The starting design was a 69-residue minibinder against a ParB/Sulfiredoxin domain-containing protein from Streptosporangiaceae.

Target sequence: MSVSAGEGAEIEVFHLLAWRWNITAAKGFAAGRTPKGTLAPAEWAALLSLITIDPDHAANVDLSEPVIAVPVPDAGGPLVIDGWHRIYKALTTGTDRLPAILLTPEEERICRIHGGEKGYGWR

Starting design: DRYEAIYRYLKRLARRILRRFSDTRSIRFALRFLLAFAKHIERKLKKKGGDPEKIRALAEELRRLIEKV

Co-folded model of the target and the binder:
Amino acid sequence: MSVSAGEGAEIEVFHLLAWRWNITAAKGFAAGRTPKGTLAPAEWAALLSLITIDPDHAANVDLSEPVIAVPVPDAGGPLVIDGWHRIYKALTTGTDRLPAILLTPEEERICRIHGGEKGYGWR
Amino acid sequence: DRYEAIYRYLKRLARRILRRFSDTRSIRFALRFLLAFAKHIERKLKKKGGDPEKIRALAEELRRLIEKV
Repeated sequence: MSVSAGEGAEIEVFHLLAWRWNITAAKGFAAGRTPKGTLAPAEWAALLSLITIDPDHAANVDLSEPVIAVPVPDAGGPLVIDGWHRIYKALTTGTDRLPAILLTPEEERICRIHGGEKGYGWR
Repeated sequence: DRYEAIYRYLKRLARRILRRFSDTRSIRFALRFLLAFAKHIERKLKKKGGDPEKIRALAEELRRLIEKV
């Protein structure tokens, strides 16, 4: 935990079940990167049902902005932590692929606020 | 008990996902996250001396569902 973060700044947090990630930090890691992959929004539809979506916000997102995913070894694959409104919009508008950036395990550890036991990663 | 509430919540989520969706890959992917979470709770219960029986059984059920979808 770094309490040396400045003052007055709000951070954006993604929450799934008991896990929480600092999205502001994740966006910092992703900034300027060329996405090396894509994701199919259809594969994320069932998990989207666990995510709170604001339809008005979703209508205004830019589908060309890469979604951000982190590795989740215990689940056998990555989890999107930023870009769920883009996934929602893509599903409703029929867009088949979205650009994606996958963070490294080290970057995920830095972004993770809560979830798993201290020193055990995702366990 | 909060672990009983979590158990019931996960069970309800799994059933809802299976009812509401038909895309096999999407269902399987979501169930894998529920399974990972169930295993996480099982470990916490074991370390705290709690009874993991219900959550372990749910994890096994989720595993079977993932294979069948």

All structures and binding effects here came from computation rather than measurement. The binder lay against the target mainly through its second helix, where Phe29, Ala30, Phe33 and Phe37 covered a hydrophobic surface including target Leu17, Trp19, Trp44, Leu47 and Leu79. Near the start of that helix, Arg25 formed a salt bridge with target Glu43, and Ser26 hydrogen-bonded to the target backbone. Leu13 in the binder's first helix and Phe21 in its connecting loop rested against a short target helix.

As a result of Leu34→Phe + Phe37→Ile, predicted affinity decreased. In the second helix, Phe34 pressed against target Leu17 and Leu50, which leucine had only grazed, while Ile37 kept target Leu17 and Trp19 but lost Ala18. The added packing apparently did not repay the loss of the ring at 37, although the two changes were not separated. Neither was kept.

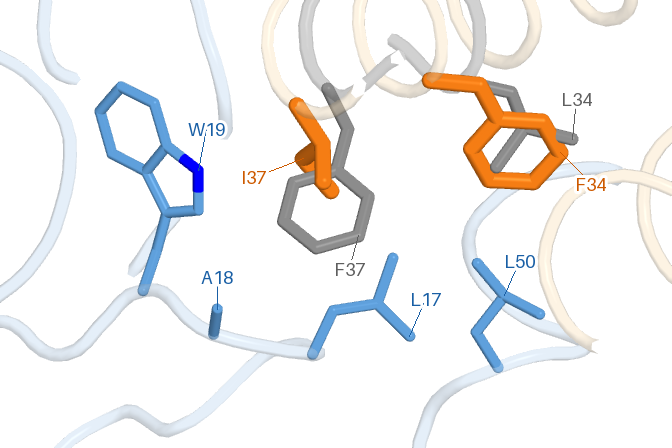
Leu34→Phe + Phe37→Ile, with old side chains in gray, new ones in orange, and target Leu17, Ala18, Trp19 and Leu50 in blue. The close-ups each come from a single predicted structure, whose polar contacts are dashed; a bond that most other predictions lack is treated as absent in the text.

The modelled interface of Ile17→Val + Ala36→Arg was far worse than that of the starting design. First-helix position 17 remained marginal. Arg36 added a salt bridge to target Asp74 and a hydrogen bond to the backbone of target Pro73, but binder Phe33 came off target Leu47. Polar gains may have been poor compensation for disturbed hydrophobic packing.

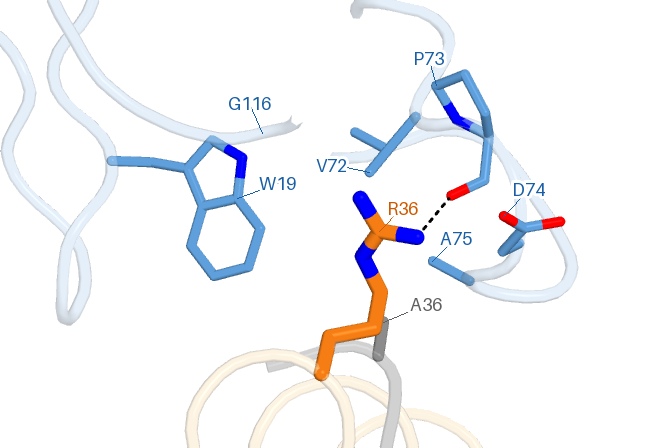
Ala36→Arg beside target Trp19, Pro73, Asp74 and Ala75.

Next came Phe21→Tyr + Ser26→Ala, and computed binding worsened sharply. In the loop, Tyr21 hydrogen-bonded to the backbone of target Ala45 but left target Ser49. Ala26, lacking a hydroxyl, gave up serine's bonds to the backbone of target Ala45 and Ala46. Either change could have contributed.

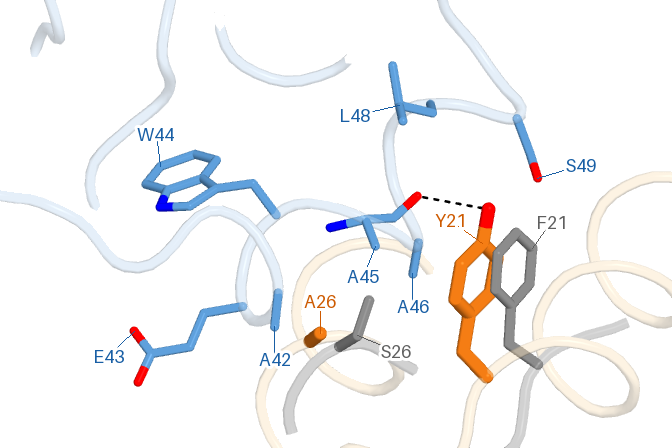
Phe21→Tyr + Ser26→Ala with target Glu43, Ala45, Ala46 and Ser49.

Introducing Tyr9→Phe left predicted binding about the same. Either ring merely brushed target Leu17 from the first helix, so the hydroxyl seemed to matter little. The starting design remained the best design so far.

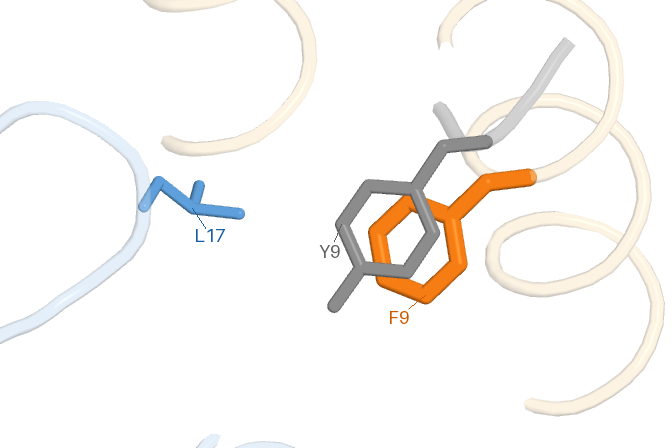
Tyr9→Phe near target Leu17.

The Ala30→Ile mutant, built from the starting design, was predicted to be much the weaker binder. Alanine had fitted against target Ala46 and Leu47. Isoleucine met target Leu47 and Leu50 instead, and binder Ser26, one turn away, lost its bonds to the target backbone. The branched side chain probably wedged the helices apart.

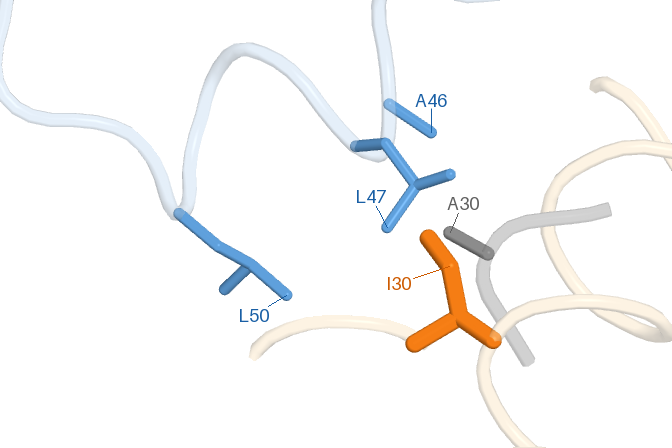
Ala30→Ile against target Ala46, Leu47 and Leu50.

The verdict on Phe21→Trp + Phe33→Trp was greatly improved predicted binding. Trp21 kept the loop on target Ala45 and Ala46, reached Leu48 and hydrogen-bonded to Ser49. In the middle of the second helix, Trp33 retained target Leu47, Val72, Ala75 and Leu79 and added Leu16, Trp19 and Gly76. The larger indole plausibly filled this hydrophobic pocket more completely. Both changes were carried forward in the new best design so far.

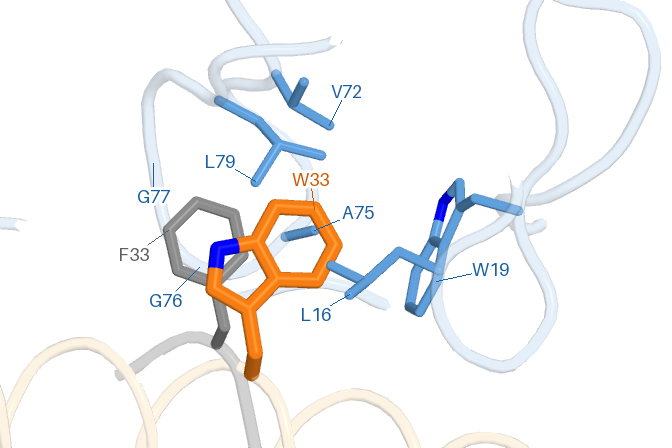
Phe33→Trp among target Leu16, Trp19, Val72, Ala75 and Leu79.

With Phe37→Ser, predicted affinity fell. The phenyl ring had spanned target Leu17, Ala18 and Trp19, whereas serine reached only Leu17. No other contacts changed, suggesting that the cost came from leaving this nonpolar patch uncovered.

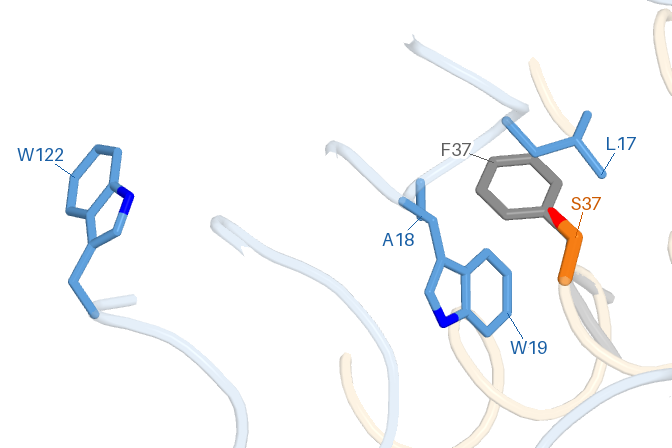
Phe37→Ser beside target Leu17, Ala18 and Trp19.

For Ala30→Phe, the computed interface was far poorer than that of the best design so far. The ring reached target Leu17 and Leu50 and kept Leu47, but gave up Ala46. The binder shifted, and its Leu13 came away from target Ser49 and Leu50. As with isoleucine, there seemed to be too little room for a bulky side chain.

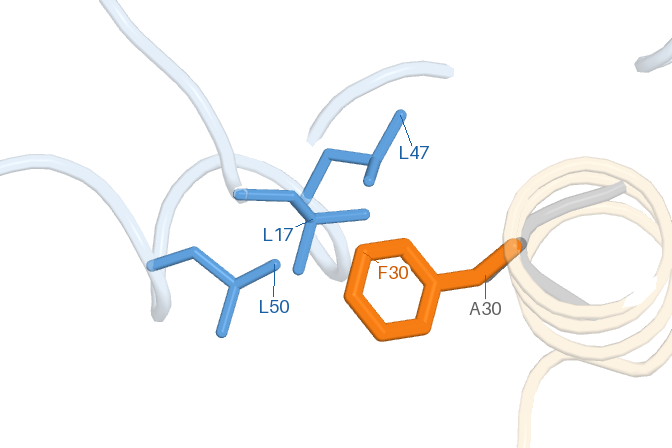
Ala30→Phe with target Leu17, Leu47 and Leu50, the old binder laid onto the new pose.

In the case of Arg32→Pro + Phe37→Asn, modelled binding worsened greatly. Asn37 touched target Leu17 and hydrogen-bonded to Trp19, but lacked phenylalanine's broader packing. Binder Trp21 also lost target Leu48 and Ser49. Position 32 hardly met the target before or after, yet proline has no backbone amide hydrogen and may have distorted the second helix.

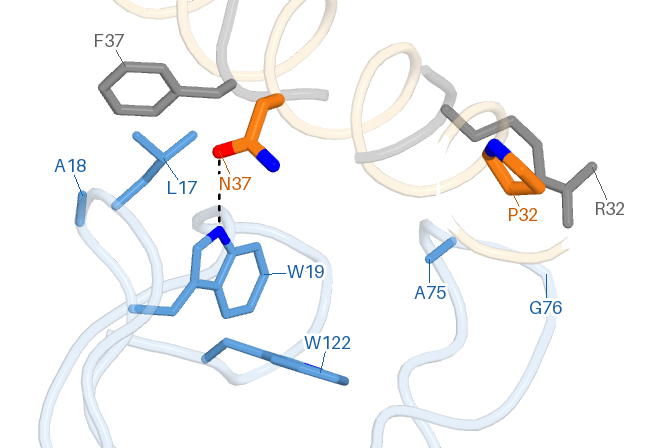
Arg32→Pro + Phe37→Asn with target Leu17, Trp19, Ala75 and Gly76.

Introducing Ser26→Ala alone lowered predicted binding. Alanine still leaned on target Glu43, but the hydrogen bonds to the backbone of target Ala45 and Ala46 disappeared while other contacts held. Backbone groups near the start of a helix often lack partners, which may explain why a small hydroxyl suited this spot.

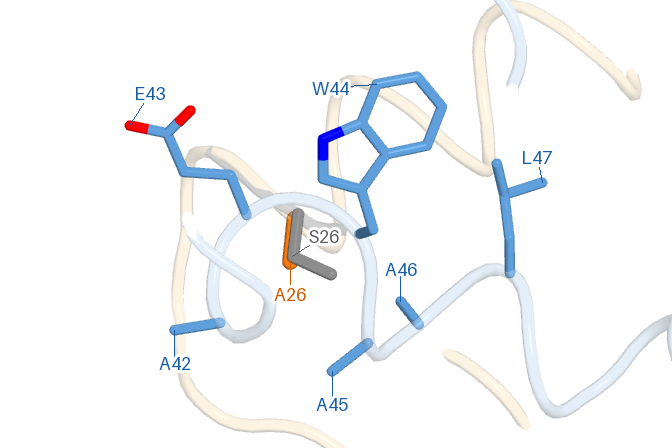
Ser26→Ala next to target Glu43, Ala45 and Ala46.

The Trp33→Ser mutant was computed to be a far weaker binder than the best design so far. It could not be placed reliably on the target, so its contacts were unknown. Presumably a small polar residue left empty the pocket that tryptophan had occupied.

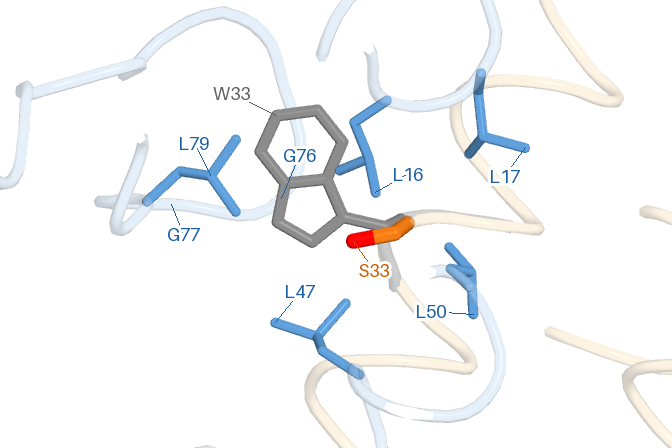
Trp33→Ser laid onto the earlier design's pose, with target Leu16, Leu47 and Leu79.

The result for Trp33→Phe was poorer predicted binding. Phenylalanine preserved most of the pocket contacts but fell short of target Trp19 and Gly76. Because binder Trp21 stayed, this reversal isolated position 33 and indicated that the larger ring helped in its own right.

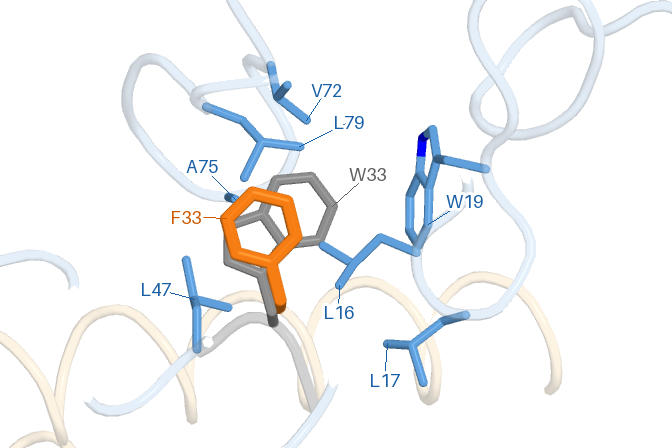
Trp33→Phe among target Leu16, Trp19, Leu47, Val72 and Leu79.

Following Trp33→His, expected affinity dropped steeply. Histidine hydrogen-bonded to the backbone of target Pro78 but lost target Leu16, Trp19, Val72 and Gly76. The binder moved, taking its Trp21 off target Ala45 and Ala46. A smaller, more polar ring appeared ill suited to this pocket, even with a hydrogen bond.

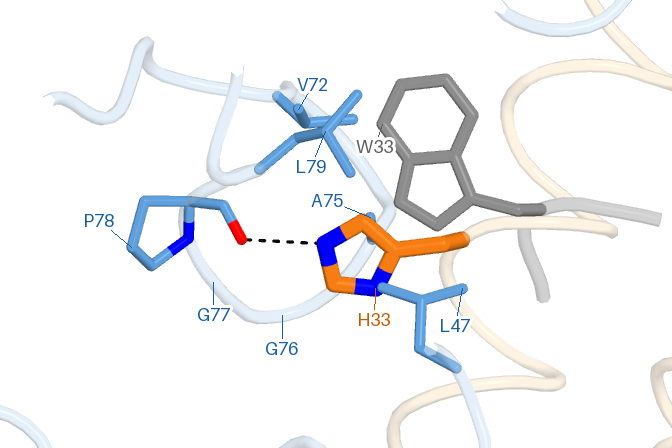
Trp33→His with target Leu47, Ala75, Pro78 and Leu79.

The interface predicted for Arg16→Glu + Ser26→Thr was much worse than that of the best design so far. In the first helix, Glu16 lost arginine's faint contact with target Ser49. Thr26 kept serine's hydrogen bonds and added one to the backbone of target Glu43, so the local contacts did not explain the decline. Binder Trp21 did lose target Leu48 and Ser49, but that could not be assigned to either change.

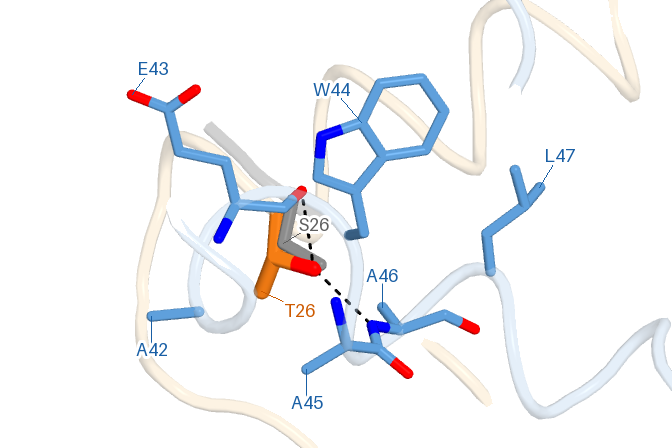
Ser26→Thr beside target Glu43, Ala45 and Ala46.

For Ile27→Trp + Arg43→Met, computed binding deteriorated markedly. Binder position 27 only skimmed target Ala46 with either side chain. Farther along the second helix, Met43 lost the salt bridge that arginine made with target Glu117 in the best design so far. Removing that charge pair may have hurt, as may adding a large ring with little to pack against.

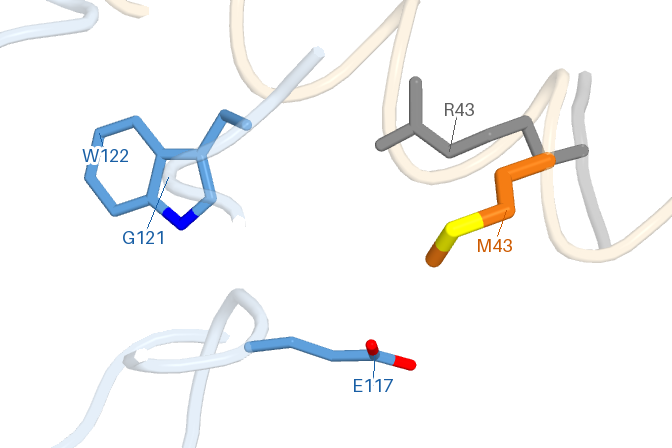
Arg43→Met near target Glu117, Gly121 and Trp122.

Introducing Leu13→Lys raised predicted binding. Leucine had rested on target Ser49 and Leu50; lysine stayed against Leu50 and hydrogen-bonded to the Ser49 backbone. Its long aliphatic stem and terminal amine plausibly suited a site offering both nonpolar and polar partners. Along the same helix, binder Tyr9 and Ile17 settled onto target Leu17 and Leu50, respectively. Lys13 joined the two tryptophans in the best design so far.

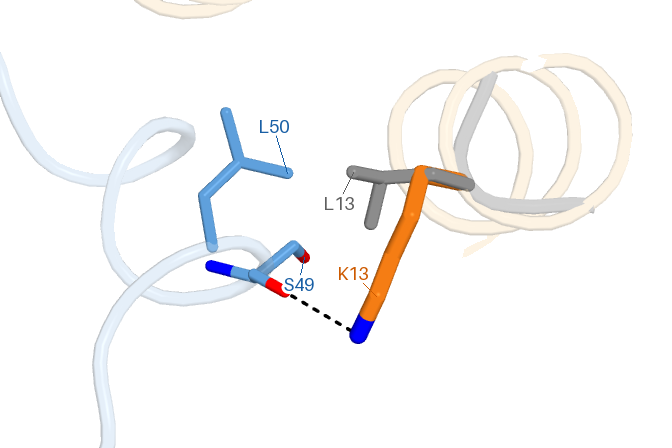
Leu13→Lys against target Ser49 and Leu50.

The Trp21→Tyr mutant, built from that design, was the weaker binder in the prediction. Tyrosine kept the loop on target Ala45 and Ala46 but lost both the Leu48 contact and the Ser49 hydrogen bond. Its hydroxyl apparently could not stand in for the shape and donor position of the indole, and Trp21 was retained.

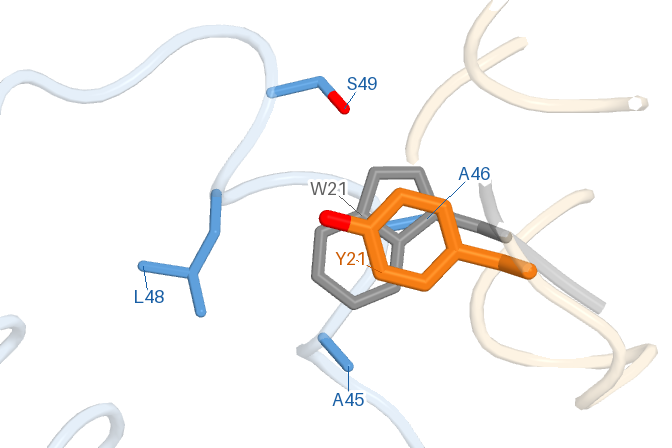
Trp21→Tyr with target Ala45, Ala46, Leu48 and Ser49.

The best design overall carried Leu13→Lys + Phe21→Trp + Phe33→Trp. It was predicted to bind far better than the start, with a confidently modelled interface.

Final sequence: DRYEAIYRYLKRKARRILRRWSDTRSIRFALRWLLAFAKHIERKLKKKGGDPEKIRALAEELRRLIEKV

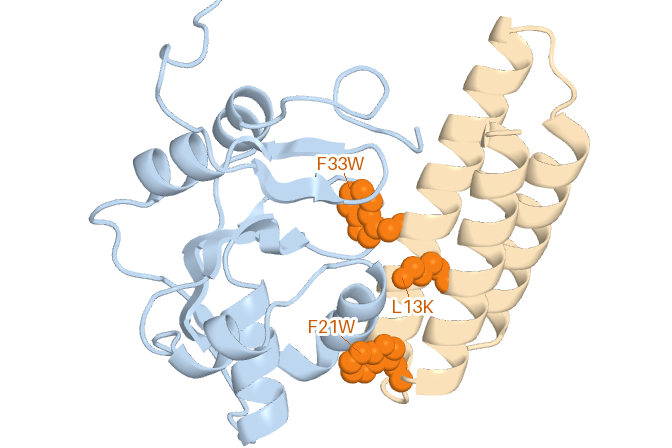
The final complex, with the target in pale blue, the binder in pale orange, and binder Lys13, Trp21 and Trp33 as orange spheres.

Against this target, the predictions favored a binder helix with large aromatic anchors: tryptophan at 33 in the pocket lined by target Leu16, Trp19, Leu47, Val72 and Leu79, and phenylalanine at 37 over target Leu17, Ala18 and Trp19. Where the helices met closely, they favored small residues, with alanine at binder position 30 and serine at 26 bonding to the target backbone. Binder Trp21 and Lys13 each combined packing with a hydrogen bond to target Ser49. Binder Arg25 and Phe29 also carried the interface but were never varied. The predictions disfavored bulk at 30, smaller or polar side chains at 33 and 37, tyrosine at 21, and loss of the hydroxyl at 26. Threonine at 26, proline at 32, arginine at 36 and methionine at 43 were also suspect, though each was seen only alongside another change.